# Reading a nanobody interface on thioredoxin 1, one mutation at a time

The target is thioredoxin 1 from Sphingobacterium, possibly shown as a single domain of the protein. Thioredoxins are small proteins that reduce disulfide bonds in other proteins, using a pair of cysteines in a conserved W-C-G-P-C motif.

Target sequence: MIFLDQKSDKPRFMQFTAAWCGPCRVLNPIVDNIKSQKPAEVDFMRIDVDTQSDIAEEFNIRGVPTIILLDKDGKISWRHTGLASEKEIINQIDSLL

The binder is a nanobody, a single antibody domain that meets its target mainly through three loops: CDR1, CDR2 and CDR3.

Starting nanobody sequence: QVQLVESGGGSVQAGGSLRLSCAASGTISNIYLVGWFRQAPGKEREGVAALFVGRESTYYADSVKGRFTVSLDNAKNTVYLQMNSLKPEDTALYYCAATSDYRRRGLGPGDYDYWGQGTQVTVSA

Residues are counted sequentially along each chain, not by an antibody numbering scheme. The structures and the binding effects below are all computed; however plausible, they are predictions and not measurements.

The starting design sits over target W20, next to the cysteine motif, and over the target loop running from N60 to V64. From CDR1, binder Y32 lies against target W20 and G63, and its side chain hydrogen-bonds to the backbone of V64. From CDR2, binder F52 and R55 both rest on W20, and R55 also forms a salt bridge with target D50. From CDR3, binder Y102 reaches W20, V49, I61, R62 and G63, and its backbone hydrogen-bonds to the backbone of R62. Its neighbors D101 and R103 also touch R62, although R103 brings a positive charge close to another one.

Each step starts from the working design, the best found so far. Mutations are carried forward only if the result comes out ahead.

## Step 1: R55S/R103Y

What happens when R55 in CDR2 becomes serine and R103 in CDR3 becomes tyrosine?

The double mutant comes out far behind in the prediction, so the working design stays as it is. R55 had covered target W20 and paired with D50, while R103 had lain against R62. The model no longer settles on a reliable placement, so the new contacts are unknown. One likely factor is that serine is too short and uncharged to replace R55, but the two mutations cannot be separated.

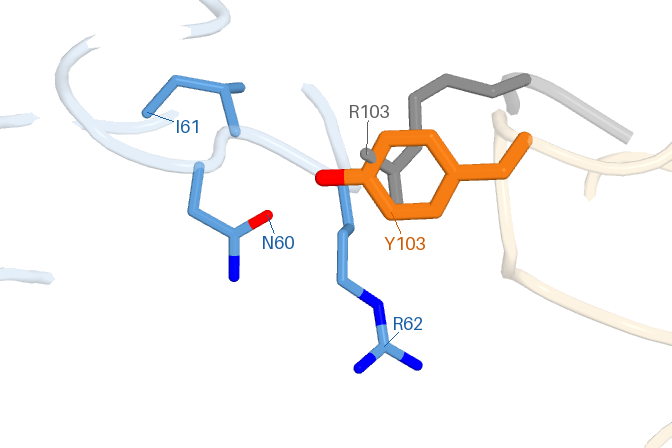
Close-up of R103Y near target N60, I61 and R62, with the old side chain gray, the new one orange and the target blue, the variant being laid onto the earlier design's pose. Here and below, any dashes link polar atoms that lie close in one sampled model; the text follows the consensus of the predictions, so the two can differ.

## Step 2: N30L/R55Y

Now N30 in CDR1 becomes leucine and R55 becomes tyrosine. Does a larger side chain at each place suit the target?

This pair is predicted to bind far more weakly, and neither mutation is kept. N30 had only grazed target V64 and T81, whereas R55 had held W20 and D50. Tyrosine could still offer a ring to W20 but has no positive charge for D50, which may contribute. With no trustworthy pose for the pair, the effect of N30L remains open.

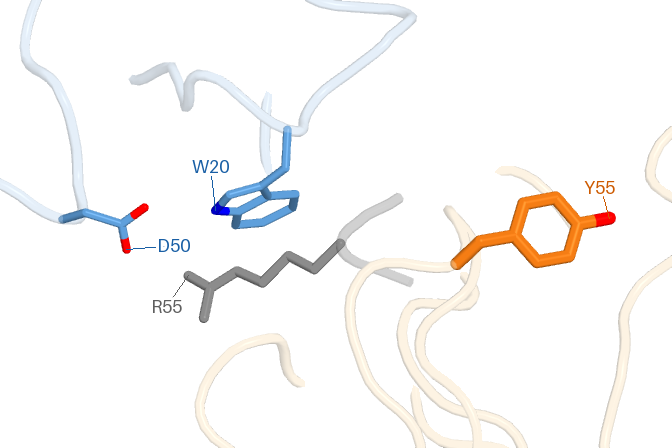
Close-up of R55Y near target W20 and D50, with the variant laid onto the earlier design's pose.

## Step 3: R55S/S100T

How does the design respond to R55S combined with S100T, a small change in CDR3?

It falls far behind in the prediction, and the working design is unchanged. S100 had made only slight contact with target R62, and threonine adds little more than a methyl group. R55S removes a long, charged side chain from beside W20 and D50, so it is the more plausible source of the loss. That is an inference, since the pair has no dependable pose and S100T is not tested alone.

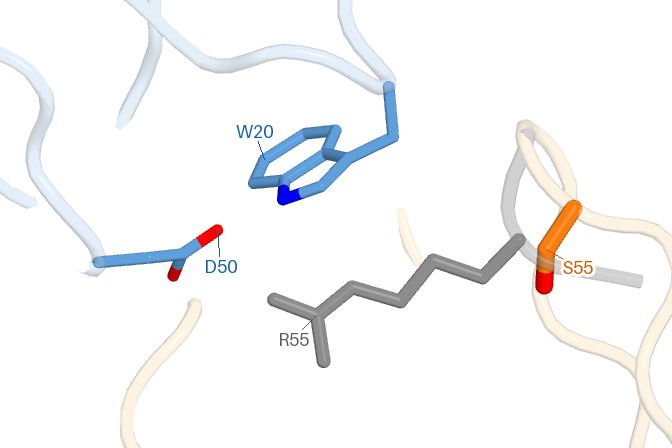
Close-up of R55S near target W20 and D50, with the variant laid onto the earlier design's pose.

## Step 4: Y32E/R103S

What if Y32 in CDR1 becomes glutamate while R103 becomes serine?

The prediction is far weaker binding, so both original residues remain. Y32 had stacked its bulk against target W20 and G63 and hydrogen-bonded to the backbone of V64; R103 had touched R62. Glutamate has no aromatic ring and puts a negative charge beside W20, a likely poor exchange. The binding mode is no longer predicted with confidence, and the share due to R103S is unknown.

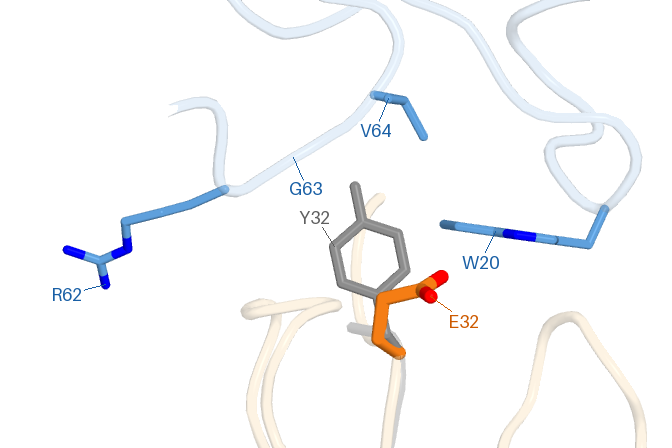
Close-up of Y32E near target W20, R62, G63 and V64, with the variant laid onto the earlier design's pose.

## Step 5: F52Y/Y102F

Here a hydroxyl group moves, in effect, from one ring to another: F52 in CDR2 becomes tyrosine and Y102 in CDR3 becomes phenylalanine. Is the exchange neutral?

It is not: the variant comes out behind, and the working design stands. F52 had rested on target W20, and Y102 had spanned W20, V49, I61, R62 and G63. Both positions keep an aromatic ring, so loss of aromaticity cannot be the reason. The contacts do not explain the result, and the new pose is uncertain.

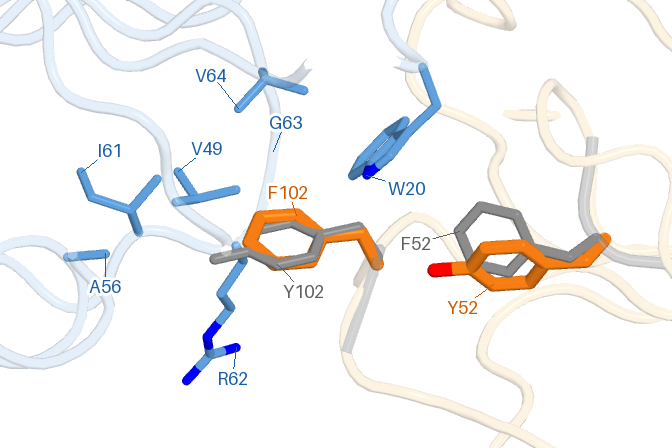
Close-up of Y102F and F52Y near target W20, V49, A56, I61, R62, G63 and V64.

## Step 6: Y102R

Can arginine stand in for Y102, the CDR3 residue with the broadest contact?

The single mutation is predicted to bind far more weakly and is dropped. Y102 had filled the space between target W20, V49, I61, R62 and G63. Arginine gives up the ring and brings a positive charge toward R62, which probably repels it. No reliable arrangement of the variant emerges.

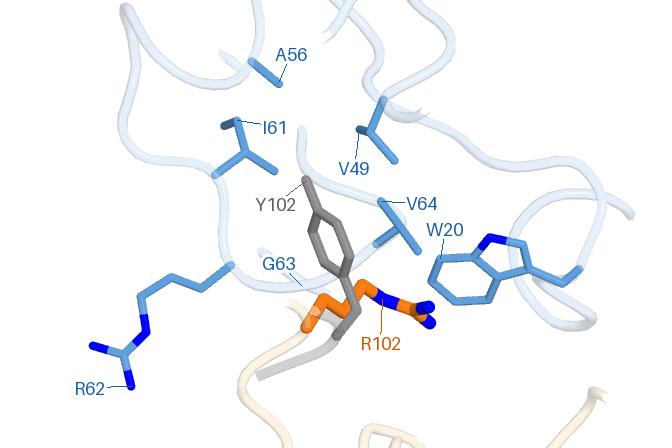
Close-up of Y102R near target W20, V49, A56, I61, R62, G63 and V64, with the variant laid onto the earlier design's pose.

## Step 7: Y102L

Would leucine, which is greasy and uncharged, do better at position 102?

Again the variant lands far behind in the prediction, and Y102 stays. Leucine avoids the added charge of arginine but also lacks the broad, flat ring that had covered W20 and its neighbors. Both single replacements lose that ring, which may be what matters here. The leucine variant's own contacts cannot be read with confidence.

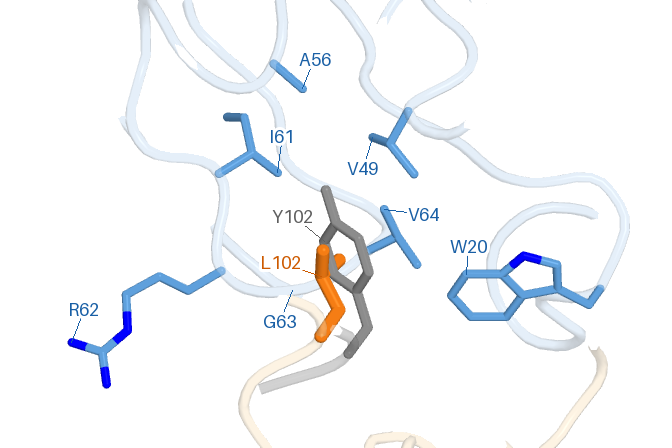
Close-up of Y102L near target W20, V49, A56, I61, R62, G63 and V64.

## Step 8: N30L/S57T

N30L returns, this time with S57T in CDR2. What does the pair do?

It comes out ahead in the prediction and becomes the working design. Where N30 had only brushed target V64 and T81, L30 now rests against T81. Position 57 has no lasting contact with the target before or after. The new contact suggests that a hydrophobic side chain suits this edge, though S57T has not been ruled out as a contributor.

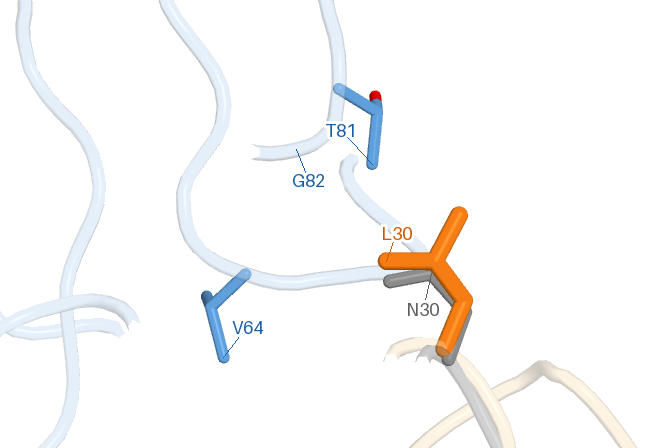
Close-up of N30L near target V64, T81 and G82.

## Step 9: S100Q/R103F

In CDR3, S100 becomes glutamine and R103 becomes phenylalanine. Does removing the positive charge near target R62 help?

The pair is predicted to bind more weakly, and the working design carries on unchanged. F103 does gain contact with target V49 and R62, and Q100 still only skims R62. Elsewhere, binder D101 forms a salt bridge with R62, and Y102 gains A18 and a hydrogen bond to D50. But Y102 leaves I61 and R62, and Y32 leaves W20. Losing those contacts may outweigh the gains.

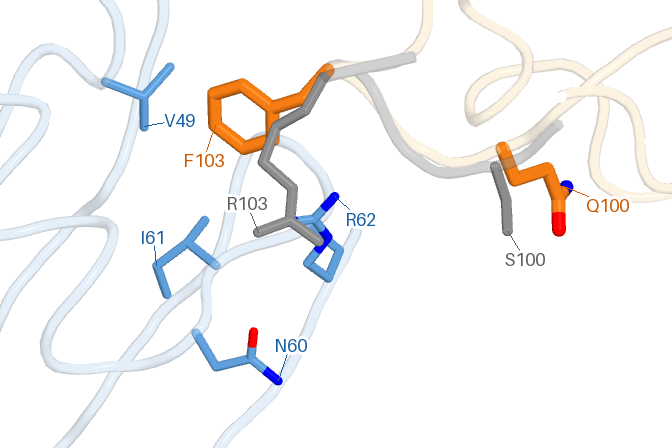
Close-up of R103F and S100Q near target V49, N60, I61 and R62.

## Step 10: S29D/E56G

What follows when S29 in CDR1 becomes aspartate and E56 in CDR2 becomes glycine?

The modelled binding is tighter, and both mutations join the working design. S29 had no steady contact; D29 now sits against target P23. Position 56 touches nothing lasting in either form. Binder D101 also gains a salt bridge with target R62. These added contacts fit the improvement, but do not show which mutation is responsible.

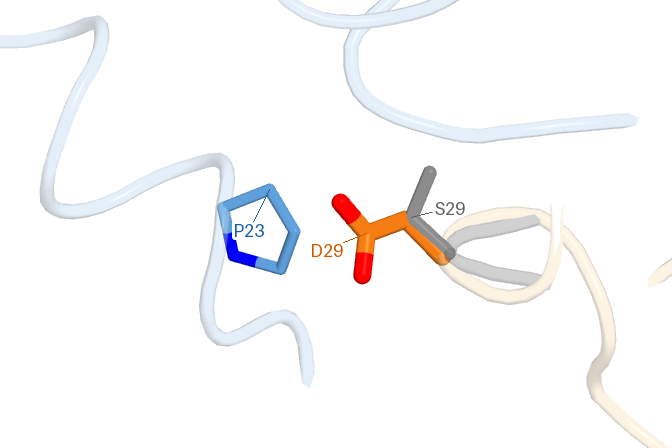
Close-up of S29D near target P23.

## Step 11: Y32M

Can methionine, long and flexible, replace Y32?

On its own, this mutation comes out behind, so Y32 is retained. The nanobody adopts a different pose, with M32 against target F59 and I76 in place of W20 and G63. Methionine has neither an aromatic ring nor a hydroxyl group for the old hydrogen bond to V64, which may be why the original placement is not held.

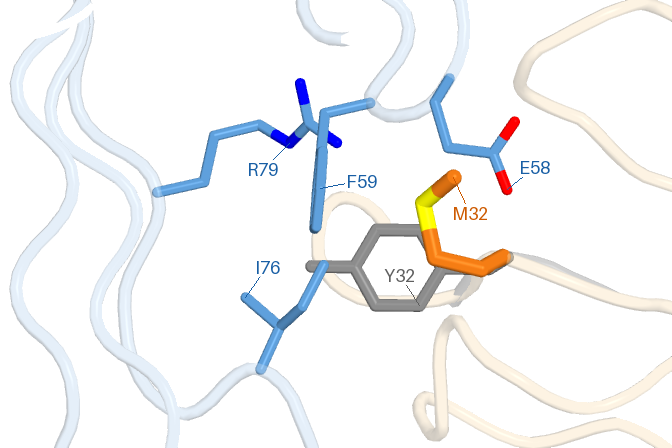
Close-up of Y32M near target E58, F59, I76 and R79, with the old binder laid onto the new pose.

## Step 12: Y32P/R103F

Next, Y32 becomes proline and R103 becomes phenylalanine. What is the combined effect?

Far weaker binding is predicted, and neither mutation is adopted. In the working design R103 now hydrogen-bonds to target N60, despite its closeness to R62, and Y32 still holds W20, G63 and V64. Proline cannot supply the ring or the hydroxyl of Y32, and phenylalanine cannot form R103's side-chain hydrogen bonds. Either loss could matter; the pose is too uncertain to tell.

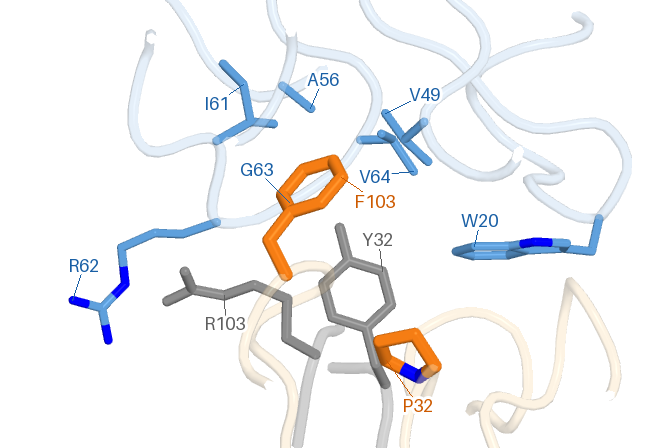
Close-up of R103F and Y32P near target W20, V49, A56, I61, R62, G63 and V64.

## Step 13: R103Y

And if R103 alone becomes tyrosine?

The prediction puts this single mutation far behind, and R103 remains. It removes the like charge near target R62, yet brings no benefit. Arginine's length and charge may therefore be useful here, although tyrosine can also hydrogen-bond and the contacts do not settle the cause. The variant has no well-defined pose.

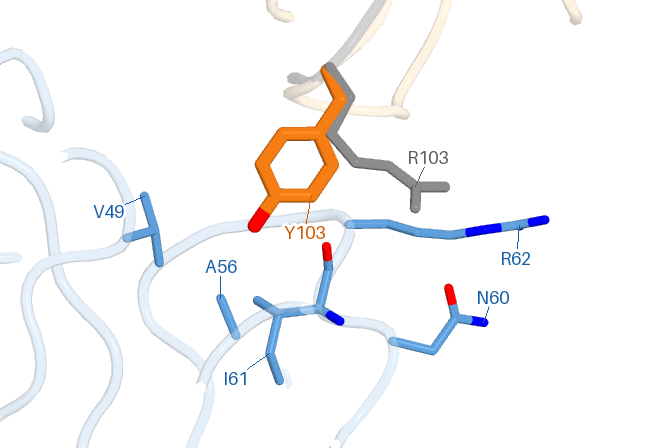
Close-up of R103Y near target V49, A56, N60, I61 and R62, with the variant laid onto the earlier design's pose.

## Step 14: L30R/D101E

L30 in CDR1 becomes arginine, and D101 in CDR3 becomes glutamate. Is either exchange tolerated?

Together they are predicted to bind far more weakly, leaving the working design in place. L30 had rested on target T81, and D101 had touched R62 and formed a salt bridge with it. Glutamate keeps the negative charge, but arginine replaces a hydrophobic contact with a charged group, a plausible cost. The blame cannot be divided, as the pair yields no firm pose.

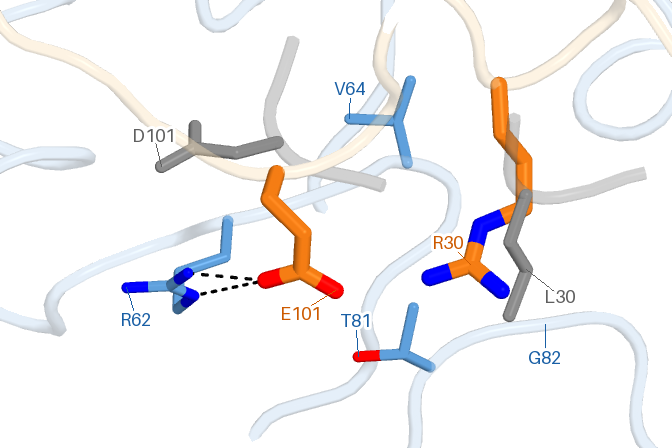
Close-up of L30R and D101E near target R62, V64, T81 and G82.

## Step 15: Y32I/Y102F

Y32 becomes isoleucine while Y102 becomes phenylalanine. How much of the interface survives?

The pair falls far behind in the prediction, and both tyrosines stay. Phenylalanine keeps the ring at 102, but isoleucine removes both the ring and the hydroxyl at 32, where target W20, G63 and V64 had been engaged. That makes Y32I a reasonable suspect, not a proven one. What contacts remain is unclear, because the placement is not trustworthy.

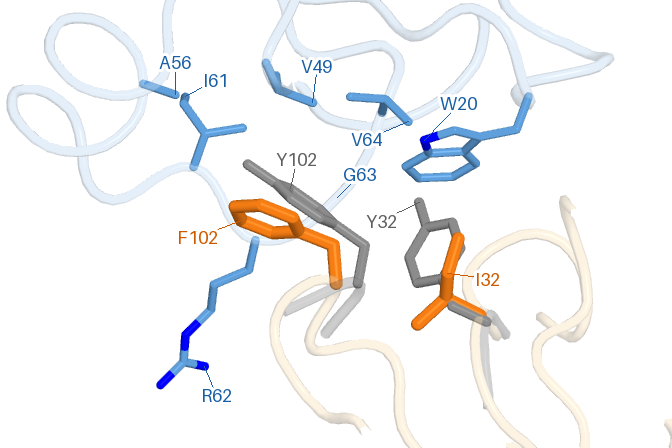
Close-up of Y102F and Y32I near target W20, V49, A56, I61, R62, G63 and V64, with the variant laid onto the earlier design's pose.

## Step 16: Y32W/Y102H

What if both positions keep an aromatic ring, with tryptophan at 32 and histidine at 102?

Binding is again predicted to be far weaker, and the working design does not change. Tryptophan is larger than tyrosine, and histidine is smaller and more polar, so either may fit poorly where the tyrosines had met W20 and its surroundings. An aromatic ring alone is evidently not enough for this pair, but no confident structure shows where it fails.

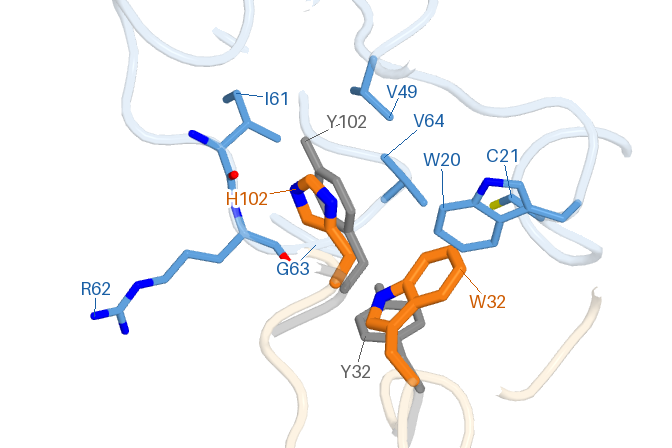
Close-up of Y102H and Y32W near target W20, C21, V49, I61, R62, G63 and V64, with the variant laid onto the earlier design's pose.

## Step 17: F52L

F52 in CDR2 becomes leucine. Does the smaller side chain cost anything?

The mutation comes out ahead and enters the working design. The contacts do not explain why: L52 loses F52's steady hold on target W20, the salt bridge between binder R55 and target D50 disappears, and Y102 no longer touches G63. Fewer contacts accompany a better prediction, a reminder that a contact list is not a full account of binding.

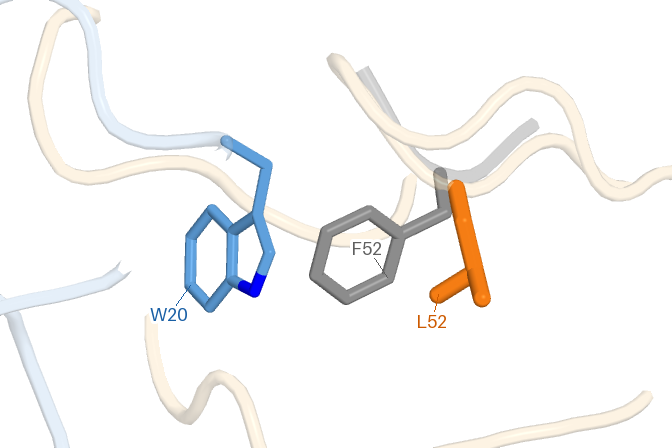
Close-up of F52L near target W20.

## Step 18: Y102H/R103M

Finally, Y102 becomes histidine and R103 becomes methionine. Can CDR3 absorb both?

The predicted binding is far weaker, so neither is kept. Y102 had covered W20, V49, I61 and R62, while R103 had touched R62 and hydrogen-bonded to N60. Histidine offers a smaller ring, and methionine has no charge and cannot replace arginine's hydrogen bonding. Both changes may hurt, but they are not isolated, and the resulting pose is unreliable.

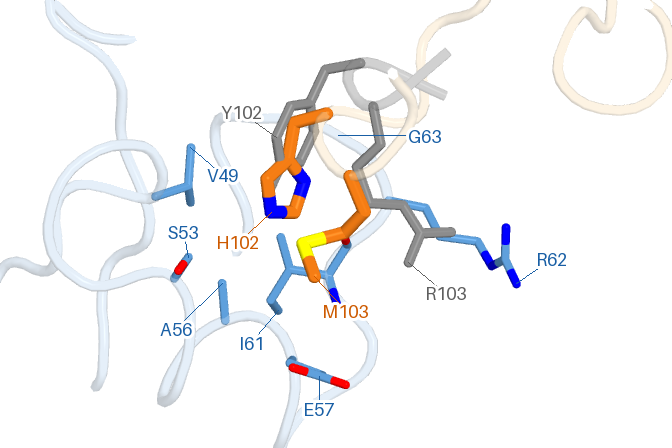
Close-up of Y102H and R103M near target V49, S53, A56, E57, I61, R62 and G63.

## What this target wants from a binder

The overall best is the working design from step 17, carrying S29D/N30L/F52L/E56G/S57T. It is predicted to bind far more tightly than the starting design, with moderate confidence in its interface.

Final nanobody sequence: QVQLVESGGGSVQAGGSLRLSCAASGTIDLIYLVGWFRQAPGKEREGVAALLVGRGTTYYADSVKGRFTVSLDNAKNTVYLQMNSLKPEDTALYYCAATSDYRRRGLGPGDYDYWGQGTQVTVSA

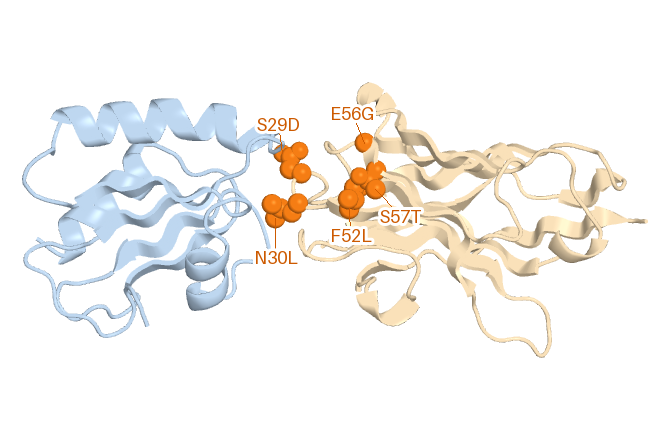
The whole final complex, with the target pale blue, the binder pale orange and the side chains that differ from the start shown as orange spheres.

The predictions favor a binder that covers target W20 and follows the loop from N60 to V64. Two tyrosines are central. Y102 spans W20, V49, I61 and R62, and replacing it alone with arginine or leucine is heavily penalized. Phenylalanine and histidine also fail there, but only alongside other mutations. Y32 covers W20 and G63 and hydrogen-bonds to the backbone of V64. Methionine alone shifts the pose and weakens the prediction; glutamate, proline, isoleucine and tryptophan fail only in pairs, so their separate costs are unknown.

Around this center, the predictions favor keeping R103, which reaches N60 and R62. Tyrosine alone fares far worse, and every other replacement there sits in a losing pair. Nearness to a like charge is therefore not sufficient reason to remove an arginine. R55 is also best kept: serine and tyrosine appear only in losing pairs. Its contact with W20 persists in the final design without the salt bridge to D50, so that bridge may not be essential. D101 offers a negative charge near R62, though its replacement by glutamate is not tested alone.

At the edge, a hydrophobic leucine at 30 suits T81, while arginine there belongs to a losing pair. Aspartate at 29 can meet P23. Both favorable changes arrived with partners, so their individual value is unproven. At 52, leucine is favored over phenylalanine for reasons the contacts do not reveal. The main things to avoid are giving up the ring at 102, replacing Y32 with a flexible chain, and removing the arginine at 103.